# Design review: an antibody Fv against a bacterial ATPase

The starting design is an antibody Fv whose heavy chain (HC) and light chain (LC) sit across a helical patch and an adjoining loop of a bacterial ATPase.

Target sequence, possibly a single domain: MNNTELSHLILSDHSRIEAAISTGAAWEVWFQVEFLMLLRAAHLGVAREVPYPPPNQALHLDVLARHNVESYAIEVKVESATNAGNKLLAETRKDIEKIAKYTEPVDARWVVSLAYSDVAKHSLRGFTVQNNGHAIYHESGAIGCMIVTV

Starting design: VH: QVQLQQSGPRLVRPSQTLSLTCAISGDSVSNSDAGWSWIRQSPSRGLEWLGRTVYRGSWYDDYAVSVKSRITVNPDTSRNQFTLQLNSVTPEDTALYYCARSNVAPGSKGVYFDYWGQGTLVTVSS VL: QSALTQPASVSGSPGQSITISCTGTSSQIRALESVSWYQQHPDKAPKVLLYELSKRPSGVSSRFSGSKSGNTASLTISGLQAEDQADYHCSSNFIYLGVVFGGGTKLTVL

Backbone model:
Amino acid sequence: MNNTELSHLILSDHSRIEAAISTGAAWEVWFQVEFLMLLRAAHLGVAREVPYPPPNQALHLDVLARHNVESYAIEVKVESATNAGNKLLAETRKDIEKIAKYTEPVDARWVVSLAYSDVAKHSLRGFTVQNNGHAIYHESGAIGCMIVTV
Amino acid sequence: QVQLQQSGPRLVRPSQTLSLTCAISGDSVSNSDAGWSWIRQSPSRGLEWLGRTVYRGSWYDDYAVSVKSRITVNPDTSRNQFTLQLNSVTPEDTALYYCARSNVAPGSKGVYFDYWGQGTLVTVSS
Amino acid sequence: QSALTQPASVSGSPGQSITISCTGTSSQIRALESVSWYQQHPDKAPKVLLYELSKRPSGVSSRFSGSKSGNTASLTISGLQAEDQADYHCSSNFIYLGVVFGGGTKLTVL
């Protein structure tokens, strides 16, 4: 699996994501589960909340995904009431710094950032343009998805 | 055929603002697959990317950390050009300045500069 | 310190093959997958020779080739010619750092 395939997998679910957002609550927590289900439906093995290697064993990786002989370390950040607008990119930058500390051998280190507001989508798009070759950005419906490969 | 033609002063006094212009022919400054950069070259530092502007539905700027507090790159769509503005110059800003086009199309793996201006040697001295 | 390091000079005789290295010093090893190379003759602007490690723009001789091993990208010039005498620069794009150039390598053809 590559980053474009991961983006399309997530965005194939945009209608359910939009529906979850429209409830007004806790869609970040819901998406943590939904994302695992999307990965499993795509025939990936998944582990959640995986400890980082020493000396960072207090940190936990959101998802470790496996497909055949390949493995992917994934951190996920979604826009929420506490991470609204420009704050989403700021929190995403923290995940970029965090996942760089996941030094176990993997085939990819991905930071996934999901936005629904115009302000947040604009900031993710800008980050992607500014970091060409390291980030991709796609939209479906109201949902914007940036994936940074670290 | 894309061509980049530079203009601007060759001598600037310390503490003043260095301003250079790059006129574009054969492409548009608003081409969303292109980035418009300034790069300088000196014997002590070699080639140094300073910053760029990119149009992707909006204008996005990206500046090197070393000059970020002093630099502005401005597009001008009516004249099909872009400018460098470097504030508070010192003799360490003496260099040969280039404008350049880069490919920033979605899906490209990296950034490379396919067209360059002719270069402008700028001296910063009193 | 640049995130990309090049030897200061390299020399060779006409007809030989030579290699110029570009070594990454950043933990962002993936940046070396998209290295570009530039040739610069005296008093002229740089000209792109290779991009995305090994791709040649139209009009660039197949004598120029690019490769990578670990954290080192390499430009190889086969069948060295007098007009190959120039400065050679590598470059790549890094997260947060932006575009970085190596220090440059002066090629002398003897």

Every structure and effect described here is a computed prediction, not a measurement. Numbering is sequential along each chain and follows no antibody scheme. Binder residues carry HC or LC, and all others belong to the target.

HC CDR2 lies against the target helix bearing His122, Gly126, Val129 and Gln130. Both CDR3 loops hydrogen-bond to the following loop, Asn131 to His134. The light chain also reaches target Arg93 on another helix and Thr149 on a strand.

## Arginine in place of LC Gln28

LC Gln28, in CDR1, only grazes His134. The arginine variant is predicted to be a poorer binder than the starting design, which remains the current lead. No reliable pose emerges, and so faint an original contact does not explain the loss.

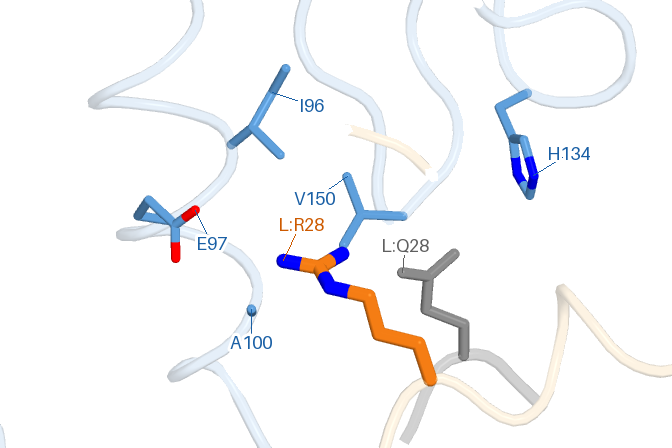
Arginine (orange) in place of LC Gln28 (gray), with target Ile96, Glu97, Ala100, His134 and Val150 in blue. Only one of the repeated predictions is pictured each time, with dashes for its possible hydrogen bonds; the text follows the consensus of the predictions, so the two can differ.

## Asparagine in place of HC Tyr60

HC Tyr60, in CDR2, rests against His122 and Gly126 and hydrogen-bonds to the former. The asparagine form is predicted to perform far worse than the current lead. Its placement is uncertain, but a short polar side chain probably cannot cover the helix as the ring does.

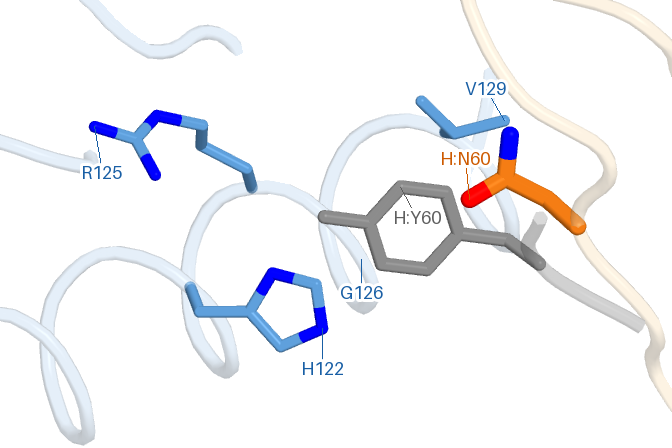
Asparagine in place of HC Tyr60, with target His122, Arg125, Gly126 and Val129.

## Methionine in place of HC Gly110

HC Gly110, in CDR3, hydrogen-bonds to Asn132 through its backbone. With methionine here, modelled binding weakens sharply. The complex has no dependable pose; a side chain may crowd this close approach or distort a loop shape that glycine allows.

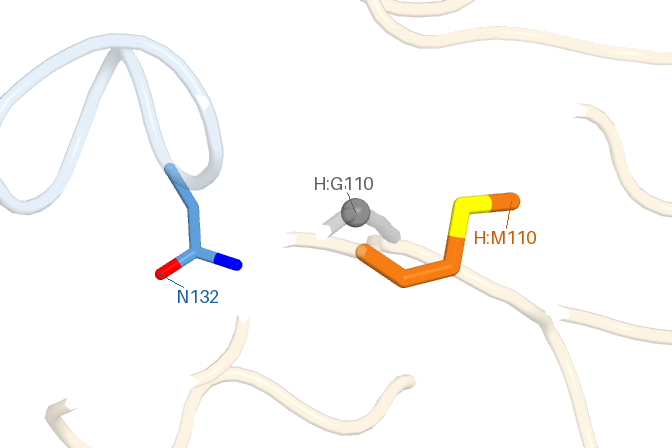
Methionine in place of HC Gly110, laid onto the earlier design's pose, with target Asn132.

## Valine in place of LC Phe94

LC Phe94, in CDR3, brushes Asn131 and His134. If valine is introduced, the predicted verdict is essentially no change, and the current lead stands.

Valine makes no lasting contact, suggesting that the ring contributes little. Elsewhere, gains including a salt bridge from HC Asp62 to target Arg93 accompany losses including the hydrogen bonds from HC Tyr60 to His122 and HC Gly110 to Asn132.

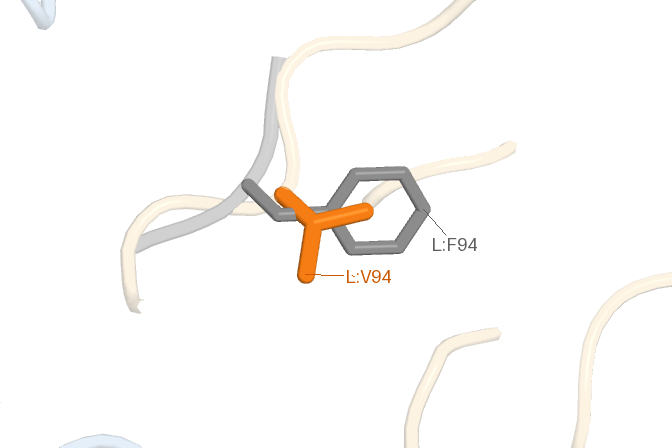
Valine in place of LC Phe94, with the old binder laid onto the new pose.

## Leucine in place of LC Asn93

LC Asn93, in CDR3, hydrogen-bonds to the backbone of Asn132, while its own backbone bonds to His134. The computed call for leucine is that binding is up, and this design becomes the current lead.

Leucine keeps the His134 bond and nestles against Asn131, Asn132 and His134. HC Tyr60 gains contact with Val129 but loses its His122 bond, and LC Ile95 reaches Phe127. Even a polar loop offers surface to pack against, and covering it seems worth more here than asparagine's hydrogen bond.

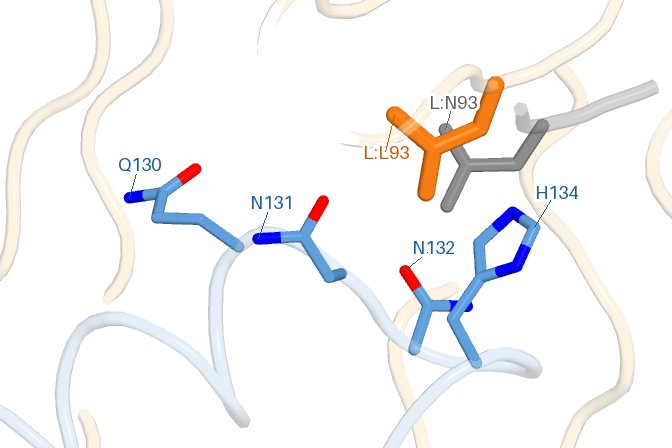
Leucine in place of LC Asn93, with target Gln130, Asn131, Asn132 and His134.

## Glutamine in place of LC Arg30

LC Arg30, in CDR1, lies against Thr149 and Val150 and hydrogen-bonds to the Thr149 backbone. The glutamine replacement reduces predicted affinity. Glutamine touches His134 and Thr149 but lacks the bond and the Val150 contact, plausibly because it is shorter and uncharged.

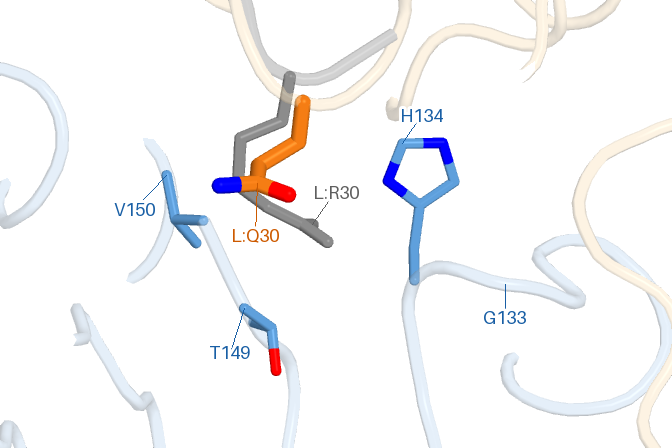
Glutamine in place of LC Arg30, with target Gly133, His134, Thr149 and Val150.

## Histidine in place of HC Ser108

HC Ser108, in CDR3, hydrogen-bonds to Asn132. The histidine variant is modelled as roughly equivalent to the current lead and is not kept. It bonds to Asn132 through its backbone, so serine appears dispensable. LC Arg30 loses its Thr149 bond at no evident cost.

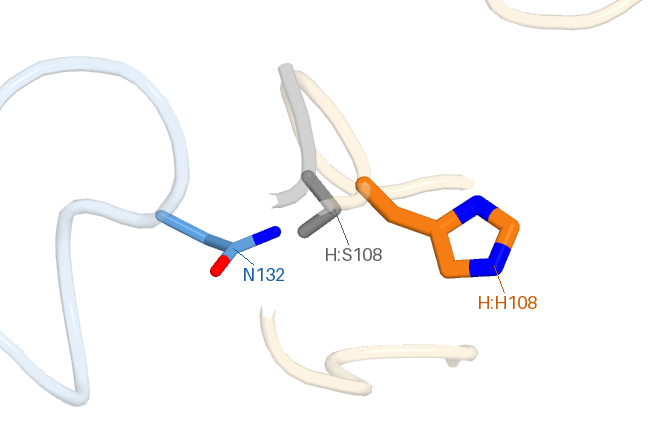
Histidine in place of HC Ser108, with target Asn132.

## Serine in place of LC Leu93

LC Leu93 covers Asn131, Asn132 and His134. The serine form is expected to perform far worse than the current lead. Only the backbone bond to His134 survives, which supports side-chain packing as the source of leucine's advantage.

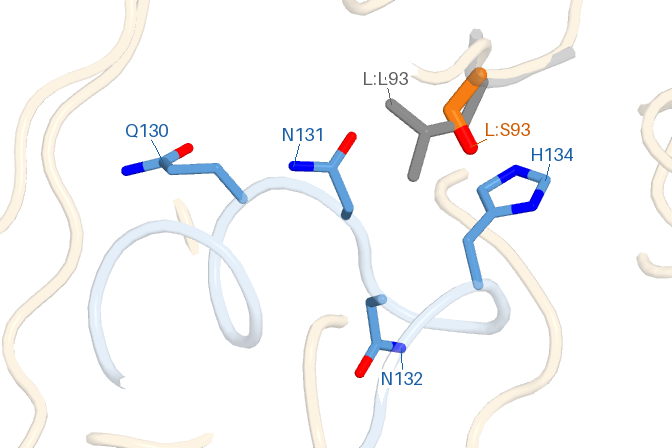
Serine in place of LC Leu93, with target Gln130, Asn131, Asn132 and His134.

## Arginine in place of LC Leu93

This design puts a long, charged side chain where LC Leu93 meets the same loop. When arginine is applied, binding is predicted to weaken.

Arginine contacts Gln130 and Asn131 and hydrogen-bonds to both, but leaves Asn132 and His134. LC Tyr96 loses its hold on target Arg93, and LC Arg30 its Thr149 bond. The new polar bonds apparently cannot make up for leucine's fit.

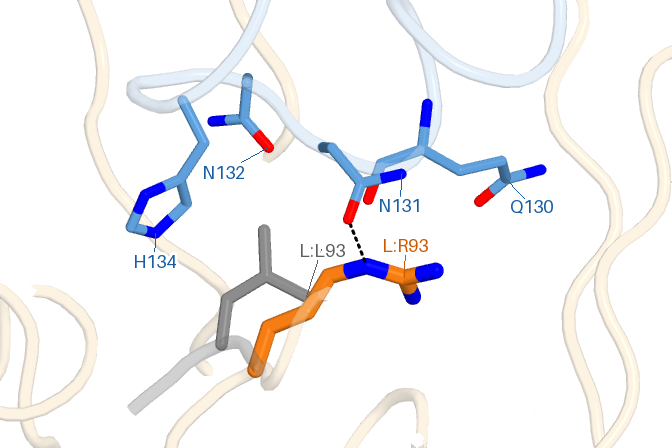
Arginine in place of LC Leu93, with target Gln130, Asn131, Asn132 and His134.

## Glycine in place of LC Arg30

LC Arg30 reaches Thr149 and Val150 in the current lead. If glycine is introduced, the predicted verdict is severe impairment.

Glycine merely skims His134. LC Leu93 loses its packing against Asn132, and LC Tyr96 shifts from target Arg93 to Ile96. Together with the glutamine result, this suggests that the long side chain helps seat the light chain as a whole.

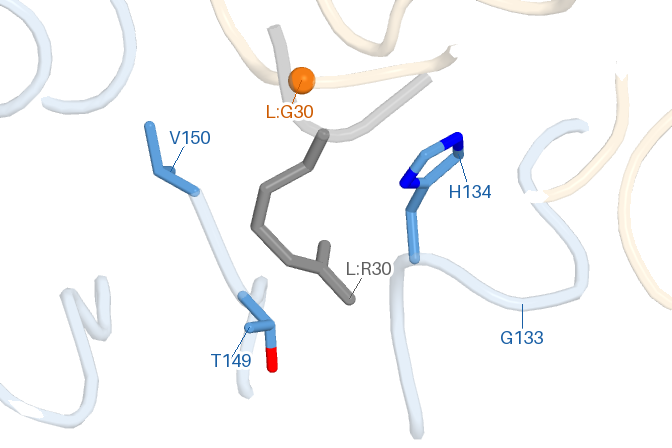
Glycine in place of LC Arg30, with target Gly133, His134, Thr149 and Val150.

## Arginine in place of HC Asn103

HC Asn103, in CDR3, has only a glancing contact with Asn132. The computed call for arginine is that binding is about flat, so the current lead stays. Arginine finds no consistent partner, probably because this position lies at the margin of the interface.

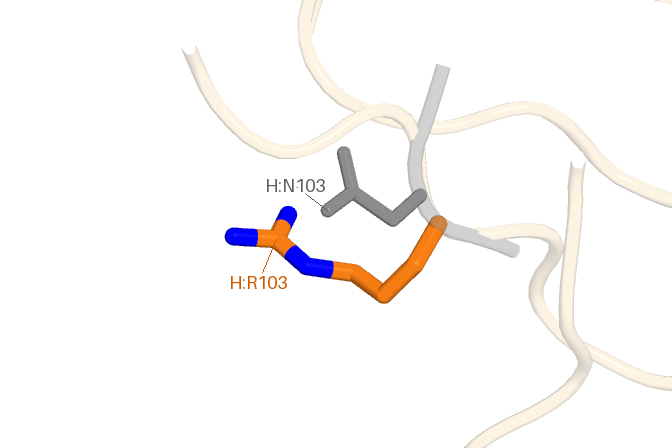
Arginine in place of HC Asn103.

## Proline in place of HC Tyr60

HC Tyr60 now spans His122, Arg125, Gly126 and Val129, with a backbone hydrogen bond to Gln130. The proline replacement greatly reduces predicted affinity. No trustworthy pose results. Proline removes the aromatic ring and constrains the backbone, and either could be responsible.

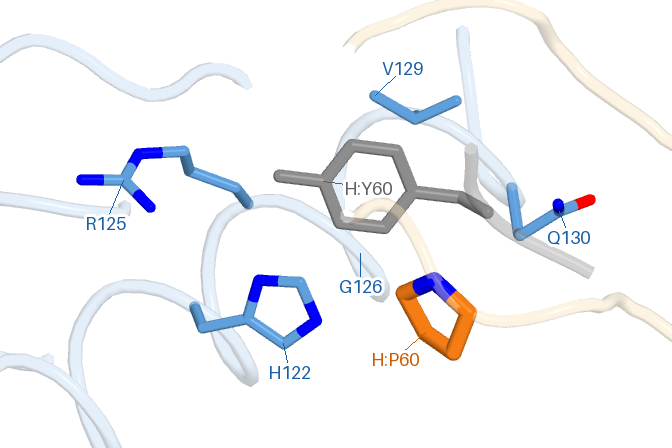
Proline in place of HC Tyr60, laid onto the earlier design's pose, with target His122, Arg125, Gly126, Val129 and Gln130.

## Leucine in place of LC Tyr96

LC Tyr96, in CDR3, leans on target Arg93 and hydrogen-bonds to its backbone. The leucine variant is predicted to be an improved binder and becomes the current lead, retaining LC Leu93.

Leucine gives up that bond but settles among target Arg93, Ile96, Glu97 and Phe127. Its compact, branched shape likely suits this partly hydrophobic patch between helices. LC Arg30 also gains a bond to the Gly133 backbone, while HC Tyr60 loses contact with Val129.

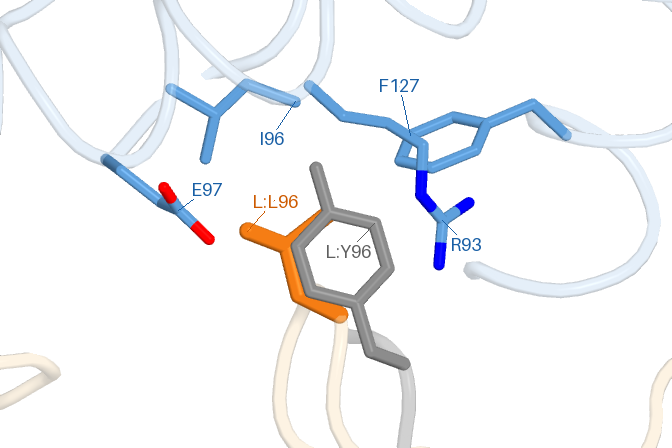
Leucine in place of LC Tyr96, with target Arg93, Ile96, Glu97 and Phe127.

## Tyrosine in place of HC Arg52

HC Arg52, in CDR2, hydrogen-bonds to both the backbone and side chain of Gln130. The tyrosine form is predicted to perform worse than the current lead.

Tyrosine rests against Gln130 but bonds only to its backbone. The bonds from HC Tyr60 to Gln130 and LC Arg30 to Gly133 also disappear. Arginine's multiple donor groups probably serve Gln130 better than a hydroxyl can.

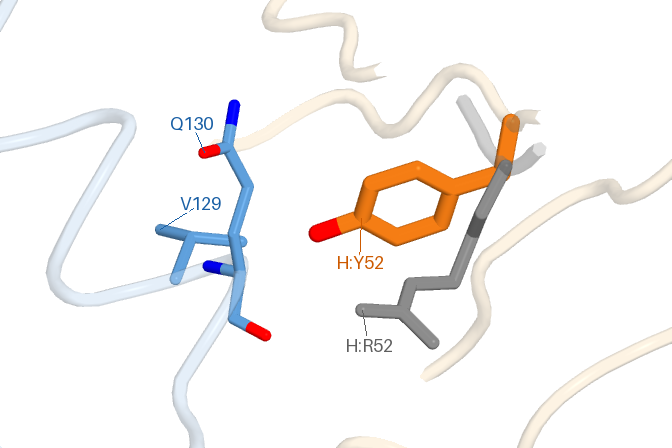
Tyrosine in place of HC Arg52, with target Val129 and Gln130.

## Asparagine in place of HC Tyr60, alongside LC Leu93 and LC Leu96

In the current lead, HC Tyr60 covers His122, Arg125 and Gly126, and its backbone bonds to Gln130. When asparagine is applied in this setting, modelled binding weakens.

Asparagine scarcely reaches Gly126 and Val129. HC Asp61 gains a backbone bond to Gln130, but HC Arg52 loses its bond to that residue's side chain, and LC Arg30 its Gly133 bond. Lost coverage of the helix is again the likely cause.

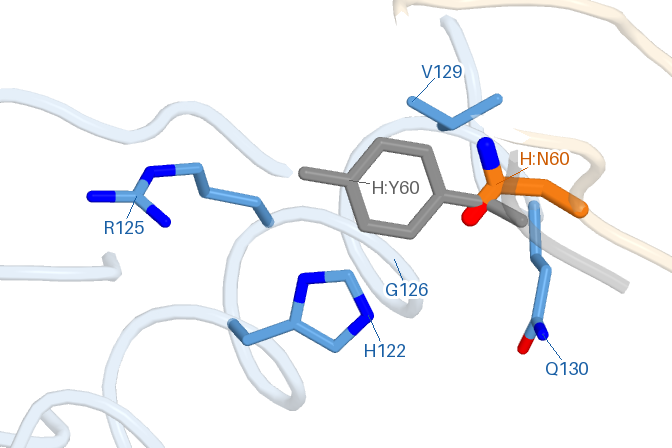
Asparagine in place of HC Tyr60, with target His122, Arg125, Gly126, Val129 and Gln130.

## Leucine in place of HC Trp59

HC Trp59, in CDR2, has no persistent contact with the target. If leucine is introduced, the predicted verdict is no real change, and tryptophan stays. Leucine likewise engages nothing. The bond from LC Arg30 to Gly133 drops out, suggesting that it matters little.

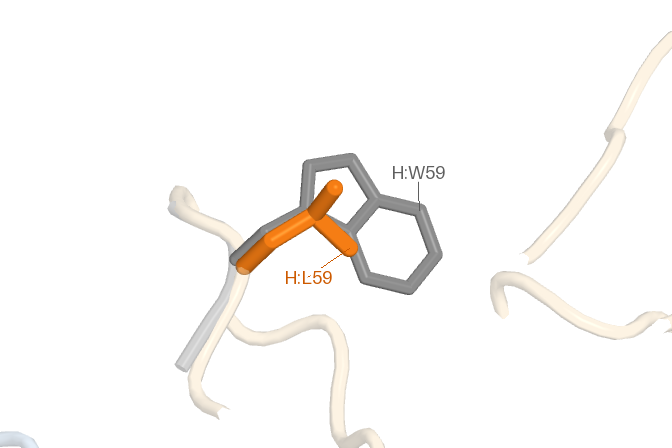
Leucine in place of HC Trp59.

## Leucine in place of HC Gly110

HC Gly110 shares a backbone-to-backbone hydrogen bond with Asn132. The computed call for leucine is that binding is down. Leucine hardly meets Asn132, HC Ser108 loses its bond to that residue, and LC Arg30 its Gly133 bond. As with methionine, added bulk seems to prevent a close approach.

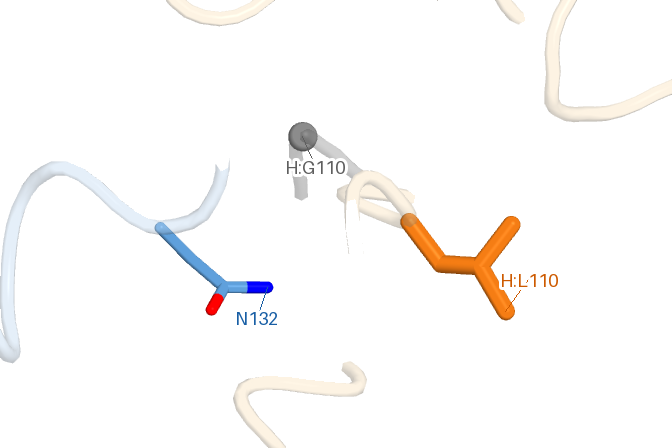
Leucine in place of HC Gly110, with target Asn132.

## The final design and what the target wants

The best design has leucine in place of both LC Asn93 and LC Tyr96. It is predicted to bind far better than the starting design, and its interface is modelled with confidence.

Final design: VH: QVQLQQSGPRLVRPSQTLSLTCAISGDSVSNSDAGWSWIRQSPSRGLEWLGRTVYRGSWYDDYAVSVKSRITVNPDTSRNQFTLQLNSVTPEDTALYYCARSNVAPGSKGVYFDYWGQGTLVTVSS VL: QSALTQPASVSGSPGQSITISCTGTSSQIRALESVSWYQQHPDKAPKVLLYELSKRPSGVSSRFSGSKSGNTASLTISGLQAEDQADYHCSSLFILLGVVFGGGTKLTVL

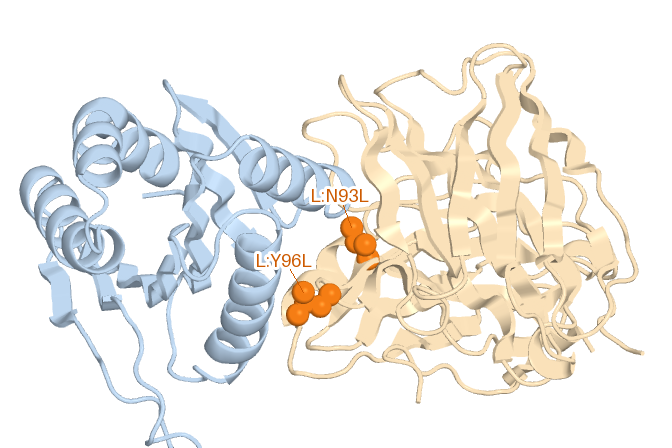
The whole final complex, with the target pale blue, the binder pale orange and the side chains of LC Leu93 and LC Leu96 as orange spheres.

On the light chain, the predictions favor medium-sized hydrophobic side chains in CDR3: LC Leu93 against the Asn131 to His134 loop, and LC Leu96 against target Ile96 and Phe127. Each trades a hydrogen bond for broader packing. They also favor the long reach of LC Arg30 toward Thr149.

On the heavy chain, they favor keeping the aromatic ring of HC Tyr60 over Gly126, the hydrogen-bond donors of HC Arg52 at Gln130, and the small size of HC Gly110 beside Asn132. The replacements tried at LC Phe94, HC Trp59, HC Asn103 and HC Ser108 make little predicted difference.

The predictions argue against bulk at HC Gly110, asparagine or proline at HC Tyr60, tyrosine at HC Arg52, shorter side chains at LC Arg30, serine or arginine at LC Leu93, and arginine at LC Gln28.